# Designing a minibinder against a death-on-curing family toxin

The target is a death-on-curing family toxin from a type II toxin-antitoxin system of Microbacteriaceae. Its binding site is largely helical, combining hydrophobic side chains with several basic ones.

Target sequence: MVDYIEPEQAVAVVAHLGLHVRDKGLLFSALARPAAGMFGEDAYAARELKAAALMSSLAQNHALFDGNKRLSWILTLAFLRLNGFRVVMPTDEAFDFVIAVAQSQLELEEIASTLARHLVATTPRPAPPSASTEKVDFGKEGRVVADGTADLDDSERRSAAHRVTRP

Starting 88-residue minibinder: LPQIIRDIFHAADAIDAYEAGDEEGLEKKLAELSGMDDEVLEILPFFILAMGGDDDDDDESEEEREERKRVVEEIKRYHRYLKRLRRQ

Predicted structure:
């Protein structure tokens, strides 16, 4: 199951950044593109291809008066994070990548493969000090280190359904 | 709101504090990110794009671009410093 950016979430981000929507139709169309499909089949099956569709649409459709490149990257990162991934990319590579997407210099598949090369699965929020890594959630042996707030134990793995609504 | 959206808001506020020269405000805003690994900091470069005008960056000099990159790295370094203090 893929989680998508809701229109209300995108509007809240635009407002918080002090940006202004020029064409709501273009904005909402870009947000809907990752879920597009016909006859019960997704037009963009892979998550990185869905992210590329979102990124290119936001960067190129000019839905805002200004800040289209910035919004495209921010919401692409948010989309991937909602789906359990973060992007790890050097800063100047990220700047060049976003500019290239906005200038239509990359095919959709090139955008997707670039994102895919930089995806890292996200680390869950720290669990209570119980099993994993003992008192240390980052080690797994301890590959994950987290302190402070922690959810209940991870010993059950029942949250492994992933589809459970998160508070 | 999903946590990533809240993180985006906090990152934006930190950049605003940095641009305003508000060291205490920046420290406070970065502290609000403290439960997060450096992963959230991957978002910050794009808030700094606002310093040069997002859709008008074709007028930007290479020096202005390097300045923005330097600012991003400075904020990341400061955030790592604050994280270390809290682990104490």
């Amino acid at each position: 199951m893929v989680d998508y950016i809701e229109p209300e979430q995108a509007v809240a981000v635009v407002a918080h950044l002090g940006l202004h929507v020029r064409d709501k139709g273009l904005l909402f169309s870009a947000l809907a593109r990752p879920a597009a499909g016909m006859f019960g089949e997704d037009a963009y099956a892979a998550r990185e291809l869905k992210a590329a569709a979102l990124m290119s649409s936001l960067a190129q459709n000019h839905a805002l008066f200004d800040g289209n490149k910035r919004l495209s990257w921010i919401l692409t990162l948010a989309f991937l994070r909602l789906n359990g991934f973060r992007v790890v990319m050097p800063t100047d590579e990220a700047f060049d990548f976003v500019i290239a997407v906005a200038q239509s210099q990359l095919e959709l598949e090139e955008i997707a493969s670039t994102l895919a090369r930089h995806l890292v699965a996200t680390t869950p929020r720290p669990a209570p000090p119980s099993a994993s890594t003992e008192k240390v959630d980052f080690g797994k042996e301890g590959r994950v280190v987290a302190d402070g707030t922690a959810d209940l134990d991870d010993s059950e793995r029942r949250s492994a359904a992933h589809r459970v609504t998160r508070p | 709101l999903p946590q990533i959206i809240r993180d985006i808001f906090h990152a934006a506020d930190a950049i605003d504090a940095y641009e305003a020269g508000d060291e205490e405000g920046l420290e406070k805003k970065l502290a609000e990110l403290s439960g997060m690994d450096d992963e959230v900091l991957e978002i910050l470069p794009f808030f700094i794009l606002a310093m040069g005008g997002d859709d008008d960056d074709d007028d930007e000099s290479e020096e202005e671009r390097e300045e923005r990159k330097r600012v991003v790295e400075e904020i990341k370094r400061y955030h790592r410093y604050l994280k270390r203090l809290r682990r104490q």

All structures and effects described here are computed, and none has experimental confirmation. Each round edits the parent, meaning the best design up to that point.

## Round 1: I8M+D13Y

Probably, I8M+D13Y leaves the binder holding the target far less tightly. In the parent's first helix, Ile8 rests against target Ile74, and Asp13 hydrogen-bonds to target His16. The variant cannot be placed reliably on the target, and either edit could be responsible.

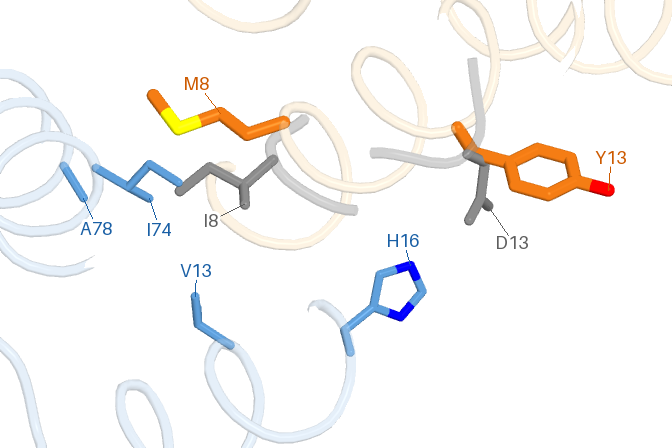
I8M+D13Y overlaid on the parent's pose near target Val13, His16, Ile74 and Ala78, with old side chains gray, new ones orange and target residues blue. Here and below, any dashes link polar atoms that lie close in one sampled model; only those that persist from model to model count as bonds in the text.

## Round 2: M51Q

Introducing M51Q is predicted to leave binding intact. Met51, in the binder's third helix, has no consistent partner, and glutamine only grazes target Arg70, which may explain the tolerance for a polar replacement. The parent stays.

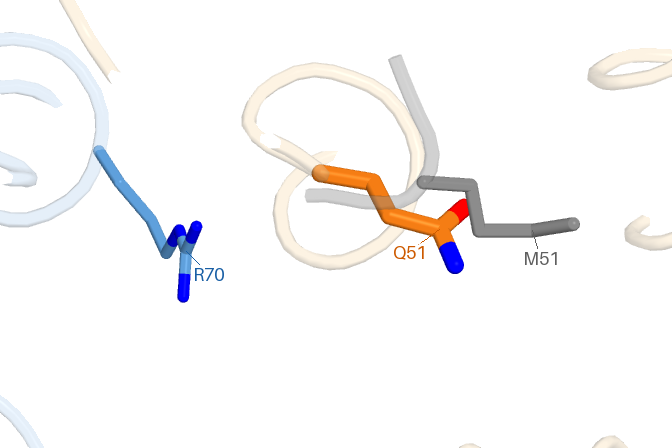
M51Q beside target Arg70.

## Round 3: F9H+R65W

F9H+R65W is likely, relative to the parent, to be highly detrimental to binding. Binder Phe9 covers target Ala12, Val13 and His16, while Arg65, in the fourth helix, touches target Phe95 and pairs with Asp96. The edits reduce hydrophobicity at one site and remove a charge at the other, but no dependable pose emerges to show which matters.

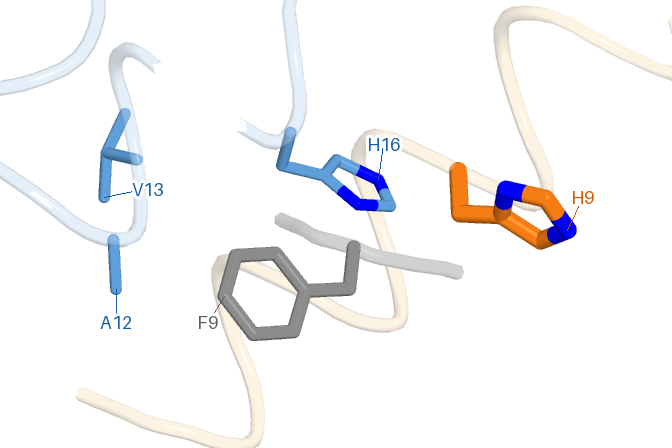
F9H near target Ala12, Val13 and His16.

## Round 4: P2W+E73D

What P2W+E73D does, in the prediction, is sharply reduce binding. Pro2, in the binder's opening loop, lies against target Gln9 and Leu82, whereas binder Glu73 only brushes target Thr91. Tryptophan may be too bulky, but the variant's placement is uncertain and the edits are not separated.

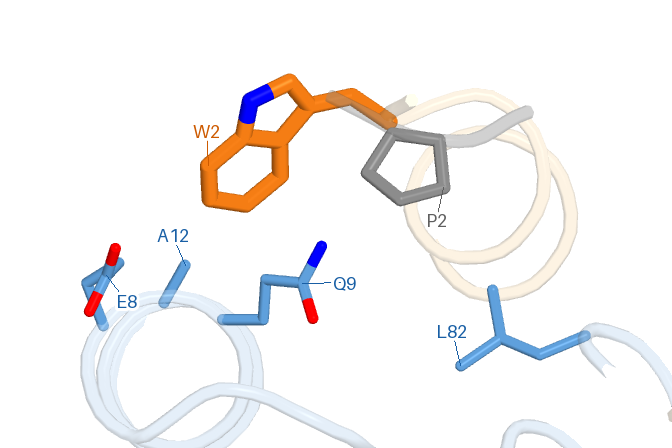
P2W near target Glu8, Gln9, Ala12 and Leu82.

## Round 5: A50G

Probably, A50G leaves the binder holding the target just as tightly. In the third helix, alanine's contact with target Arg70 gives way to a backbone hydrogen bond with the same residue. The methyl group seems to contribute little, and the edit is not kept.

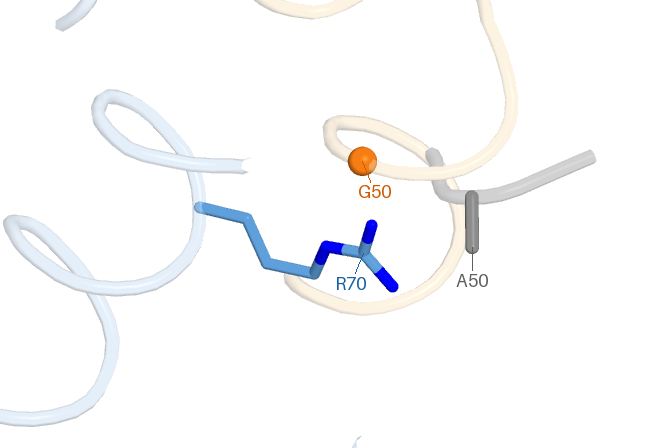
A50G beside target Arg70.

## Round 6: D7E

Introducing D7E is expected to leave binding about the same. Asp7, in the first helix, skims target Arg125, while the longer glutamate forms a salt bridge with target Arg81. The pose moves and binder Lys69 loses its packing against target Asp92, perhaps offsetting the gain. The parent is unchanged.

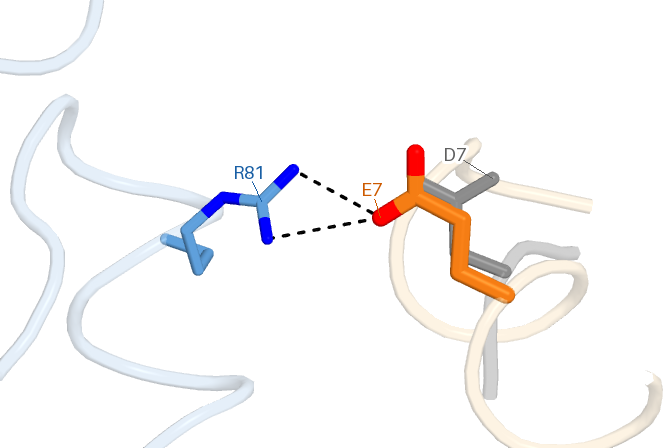
D7E beside target Arg81.

## Round 7: F46Y

F46Y is likely to be neutral for binding relative to the parent. Phe46, in the third helix, sits among target Trp73, Phe95 and Val98. Tyrosine keeps Trp73 but exchanges the others for Leu77 and a hydrogen bond to the target's Met89 backbone. The trade appears even, and phenylalanine stays.

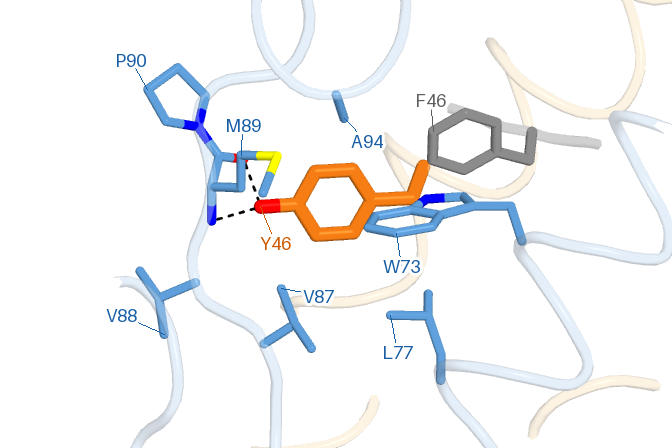
F46Y among target Trp73, Leu77, Met89 and neighboring residues.

## Round 8: F47Y+A50M

What F47Y+A50M does, as modelled, is greatly boost binding. Tyr47 preserves phenylalanine's contacts with target Leu17 and Ile74, adds packing against Arg70, and hydrogen-bonds to Arg70 and the Leu17 backbone. Where alanine met only target Arg70, Met50 also reaches Lys69, Phe95, Val98 and Ile99. A hydroxyl with polar partners and a flexible chain covering hydrophobic surface are both plausible gains, though their shares are unknown.

The binder also resettles. Its Ile8 gains target Val13, and its Ala12 meets target His16 and Leu17, while hydrogen bonds to His16 and the salt bridge from binder Glu39 to target Arg86 disappear. This variant becomes the parent.

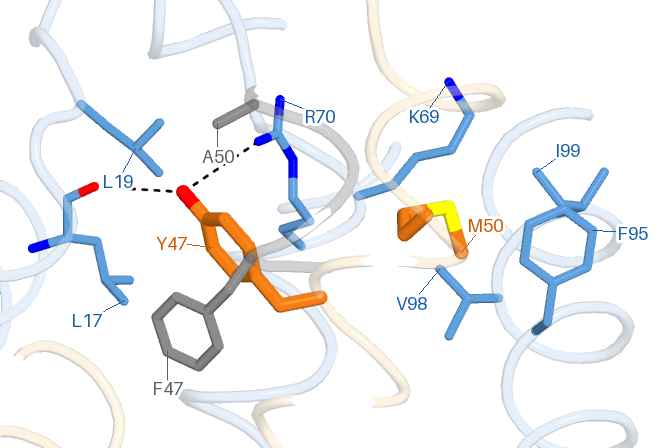
F47Y+A50M among target Leu17, Lys69, Arg70, Phe95, Val98 and Ile99.

## Round 9: A12V+D56N

Probably, A12V+D56N leaves the binder holding the target much less tightly. Binder Val12 touches target His16 and Leu17 as alanine did, and loop residue Asn56 removes a negative charge near target Asp66. However, binder Ile8 loses target Val13, and Tyr47 loses its hydrogen bond to the target's Leu17 backbone. The branched valine may push the first helix away, although neither edit is tested alone.

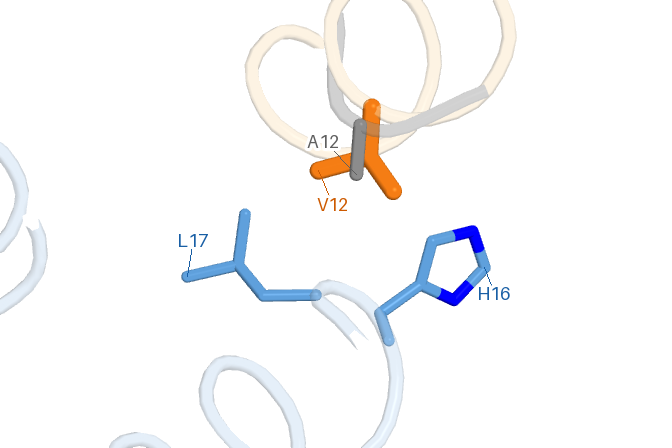
A12V beside target His16 and Leu17.

## Round 10: M50A+K76E

Introducing M50A+K76E is predicted to lower binding substantially. Binder Ala50 retains only target Arg70, giving up Lys69 and the hydrophobic patch around Phe95. In the fourth helix, Glu76 loses lysine's contact with target Thr91, and the first helix returns toward its starting contacts. This fits an important role for Met50, but the charge reversal could also contribute.

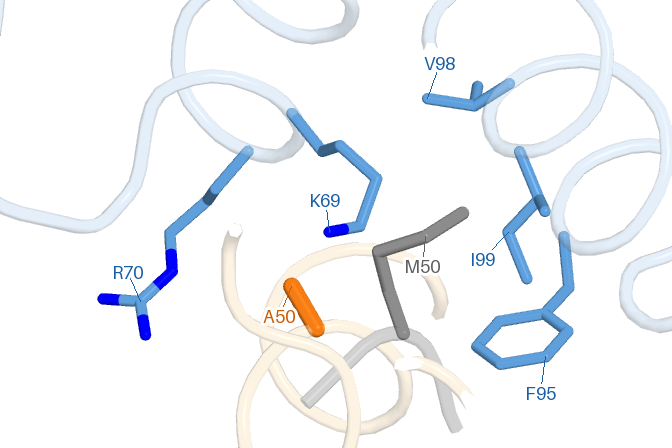
M50A near target Lys69, Arg70, Phe95, Val98 and Ile99.

## Round 11: E39A

E39A is likely, relative to the parent, to be strongly detrimental to binding. Glu39, in the third helix, forms a salt bridge with target Arg81 and lies along Arg86, whereas alanine keeps no lasting contact. This basic patch appears to favor a long, acidic partner.

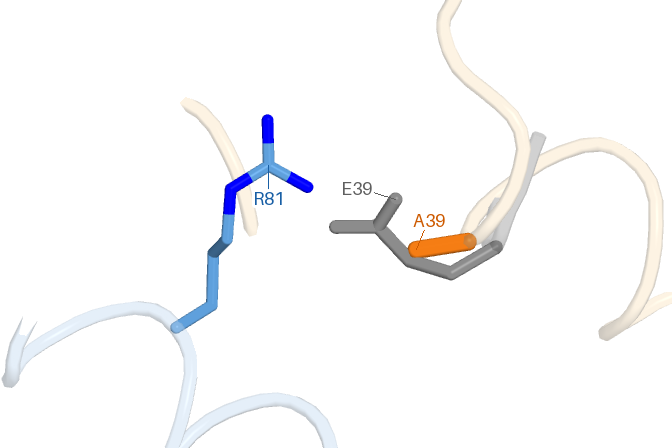
E39A near target Arg81.

## Round 12: F9M

What F9M does, in the prediction, is reduce binding. Methionine still reaches target Ala12 and His16 but loses Val13. Hydrophobicity alone seems insufficient, with the broad aromatic ring covering this stretch of target helix better.

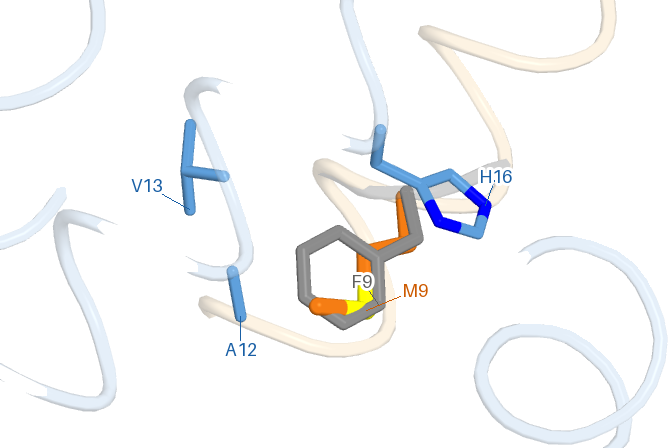
F9M against target Ala12, Val13 and His16.

## Round 13: F9I

Probably, F9I leaves the binder holding the target far less tightly. Isoleucine retains only target His16, and the pose shifts, bringing binder Ile5 against target Gln9. The larger predicted loss than with methionine is consistent with a shorter, branched side chain covering still less of the patch.

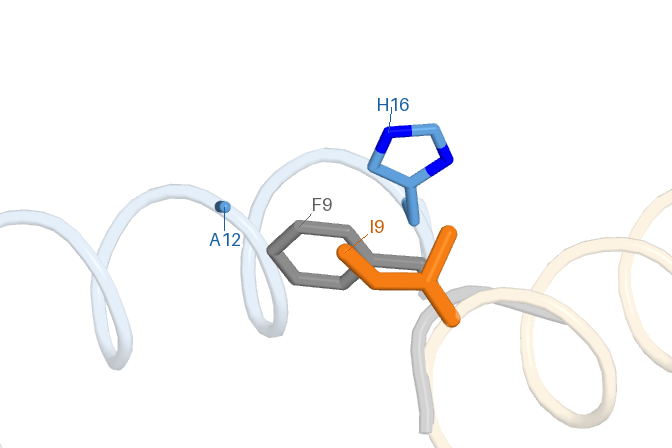
F9I near target Ala12 and His16.

## Round 14: D37F

Introducing D37F is expected to lower binding greatly. Asp37, in the loop before the third helix, forms a salt bridge with target Arg81, while phenylalanine finds no stable partner. The first helix also loses the packing gained in round 8. A new salt bridge from binder Glu42 to target Arg86 apparently cannot compensate, suggesting that Asp37 helps hold the pose.

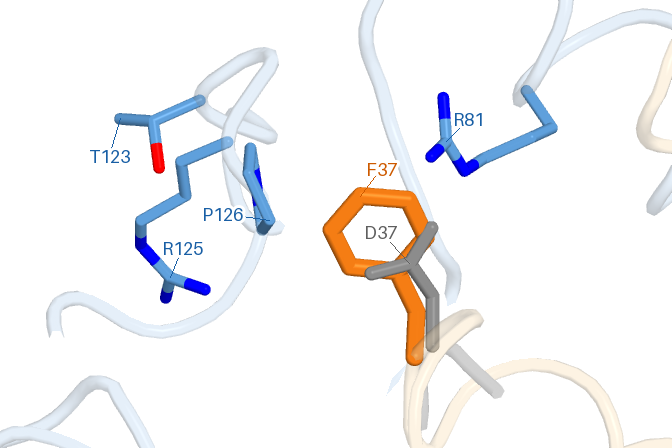
D37F near target Arg81, Thr123, Arg125 and Pro126.

## Round 15: G53A

G53A is likely, relative to the parent, to be beneficial for binding. At the end of the third helix, glycine's backbone hydrogen bond to target Lys69 is replaced by alanine's contact with target Phe95. The methyl group plausibly extends the hydrophobic interface, and alanine generally stabilizes helices. Binder Asp55 also gains hydrogen bonds to target Gly67 and Asn68, but these appeared in round 9 too, so they do not ensure improvement. This variant becomes the parent.

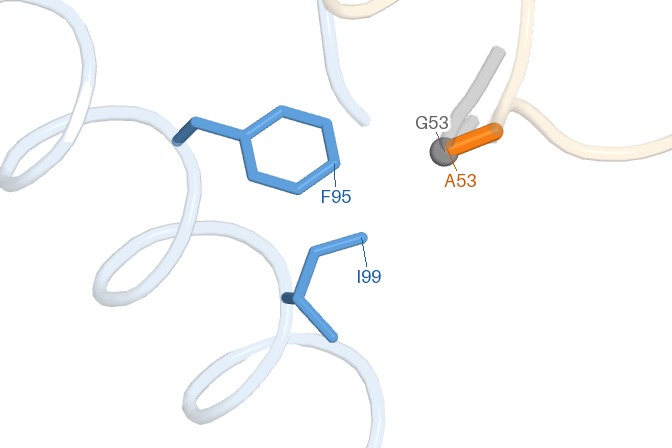
G53A beside target Phe95 and Ile99.

## Round 16: R77A

What R77A does, as modelled, is leave binding as it was. Neither arginine nor alanine at this fourth-helix position engages the target consistently. Binder Ile43 loses contact with target Leu77 at no evident cost, and the parent is retained.

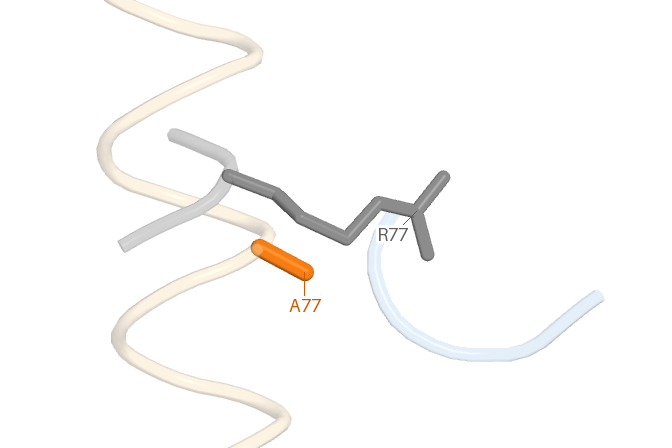
R77A, with no target residue close enough to draw.

## The resulting design and the target's preferences

The best design carries F47Y+A50M+G53A. Its interface is confidently modelled, and it is predicted to bind far better than the starting design.

Final sequence: LPQIIRDIFHAADAIDAYEAGDEEGLEKKLAELSGMDDEVLEILPFYILMMGADDDDDDESEEEREERKRVVEEIKRYHRYLKRLRRQ

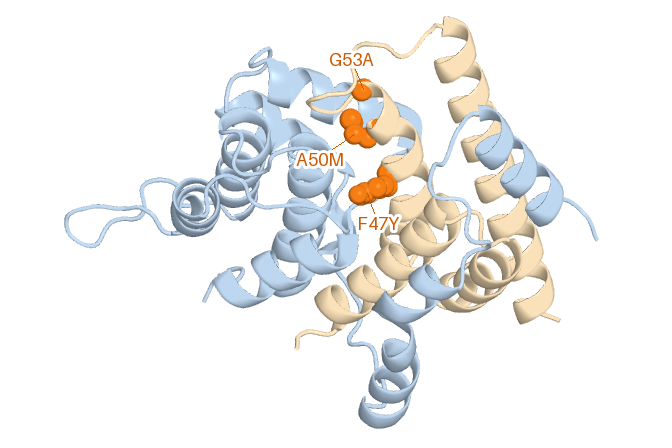
The final complex, with the target pale blue, the binder pale orange and side chains that differ from the start as orange spheres.

The predictions favor a third helix that combines hydrophobic coverage with well-placed polar groups. Binder position 46 takes either aromatic residue tested beside target Trp73. Tyr47 and Met50, supported as a pair, span the target from Leu17 past Arg70 to Phe95, Val98 and Ile99, and Ala53 adds to the cover on Phe95. In the first helix, phenylalanine is preferred at position 9, and alanine is the safer choice at 12. Acidic residues at binder positions 37 and 39 suit the basic patch around target Arg81 and Arg86. Binder Asp54 and Asp55 supply further polar contacts around target Lys69, though neither is tested.

The changes to avoid are aliphatic replacements for binder Phe9 and removal of either acid at 37 or 39. Binder positions 7, 51 and 77 tolerate the edits tried, and a new salt bridge or hydrogen bond brings no predicted gain in the rounds where it comes at the expense of existing packing without adding coverage.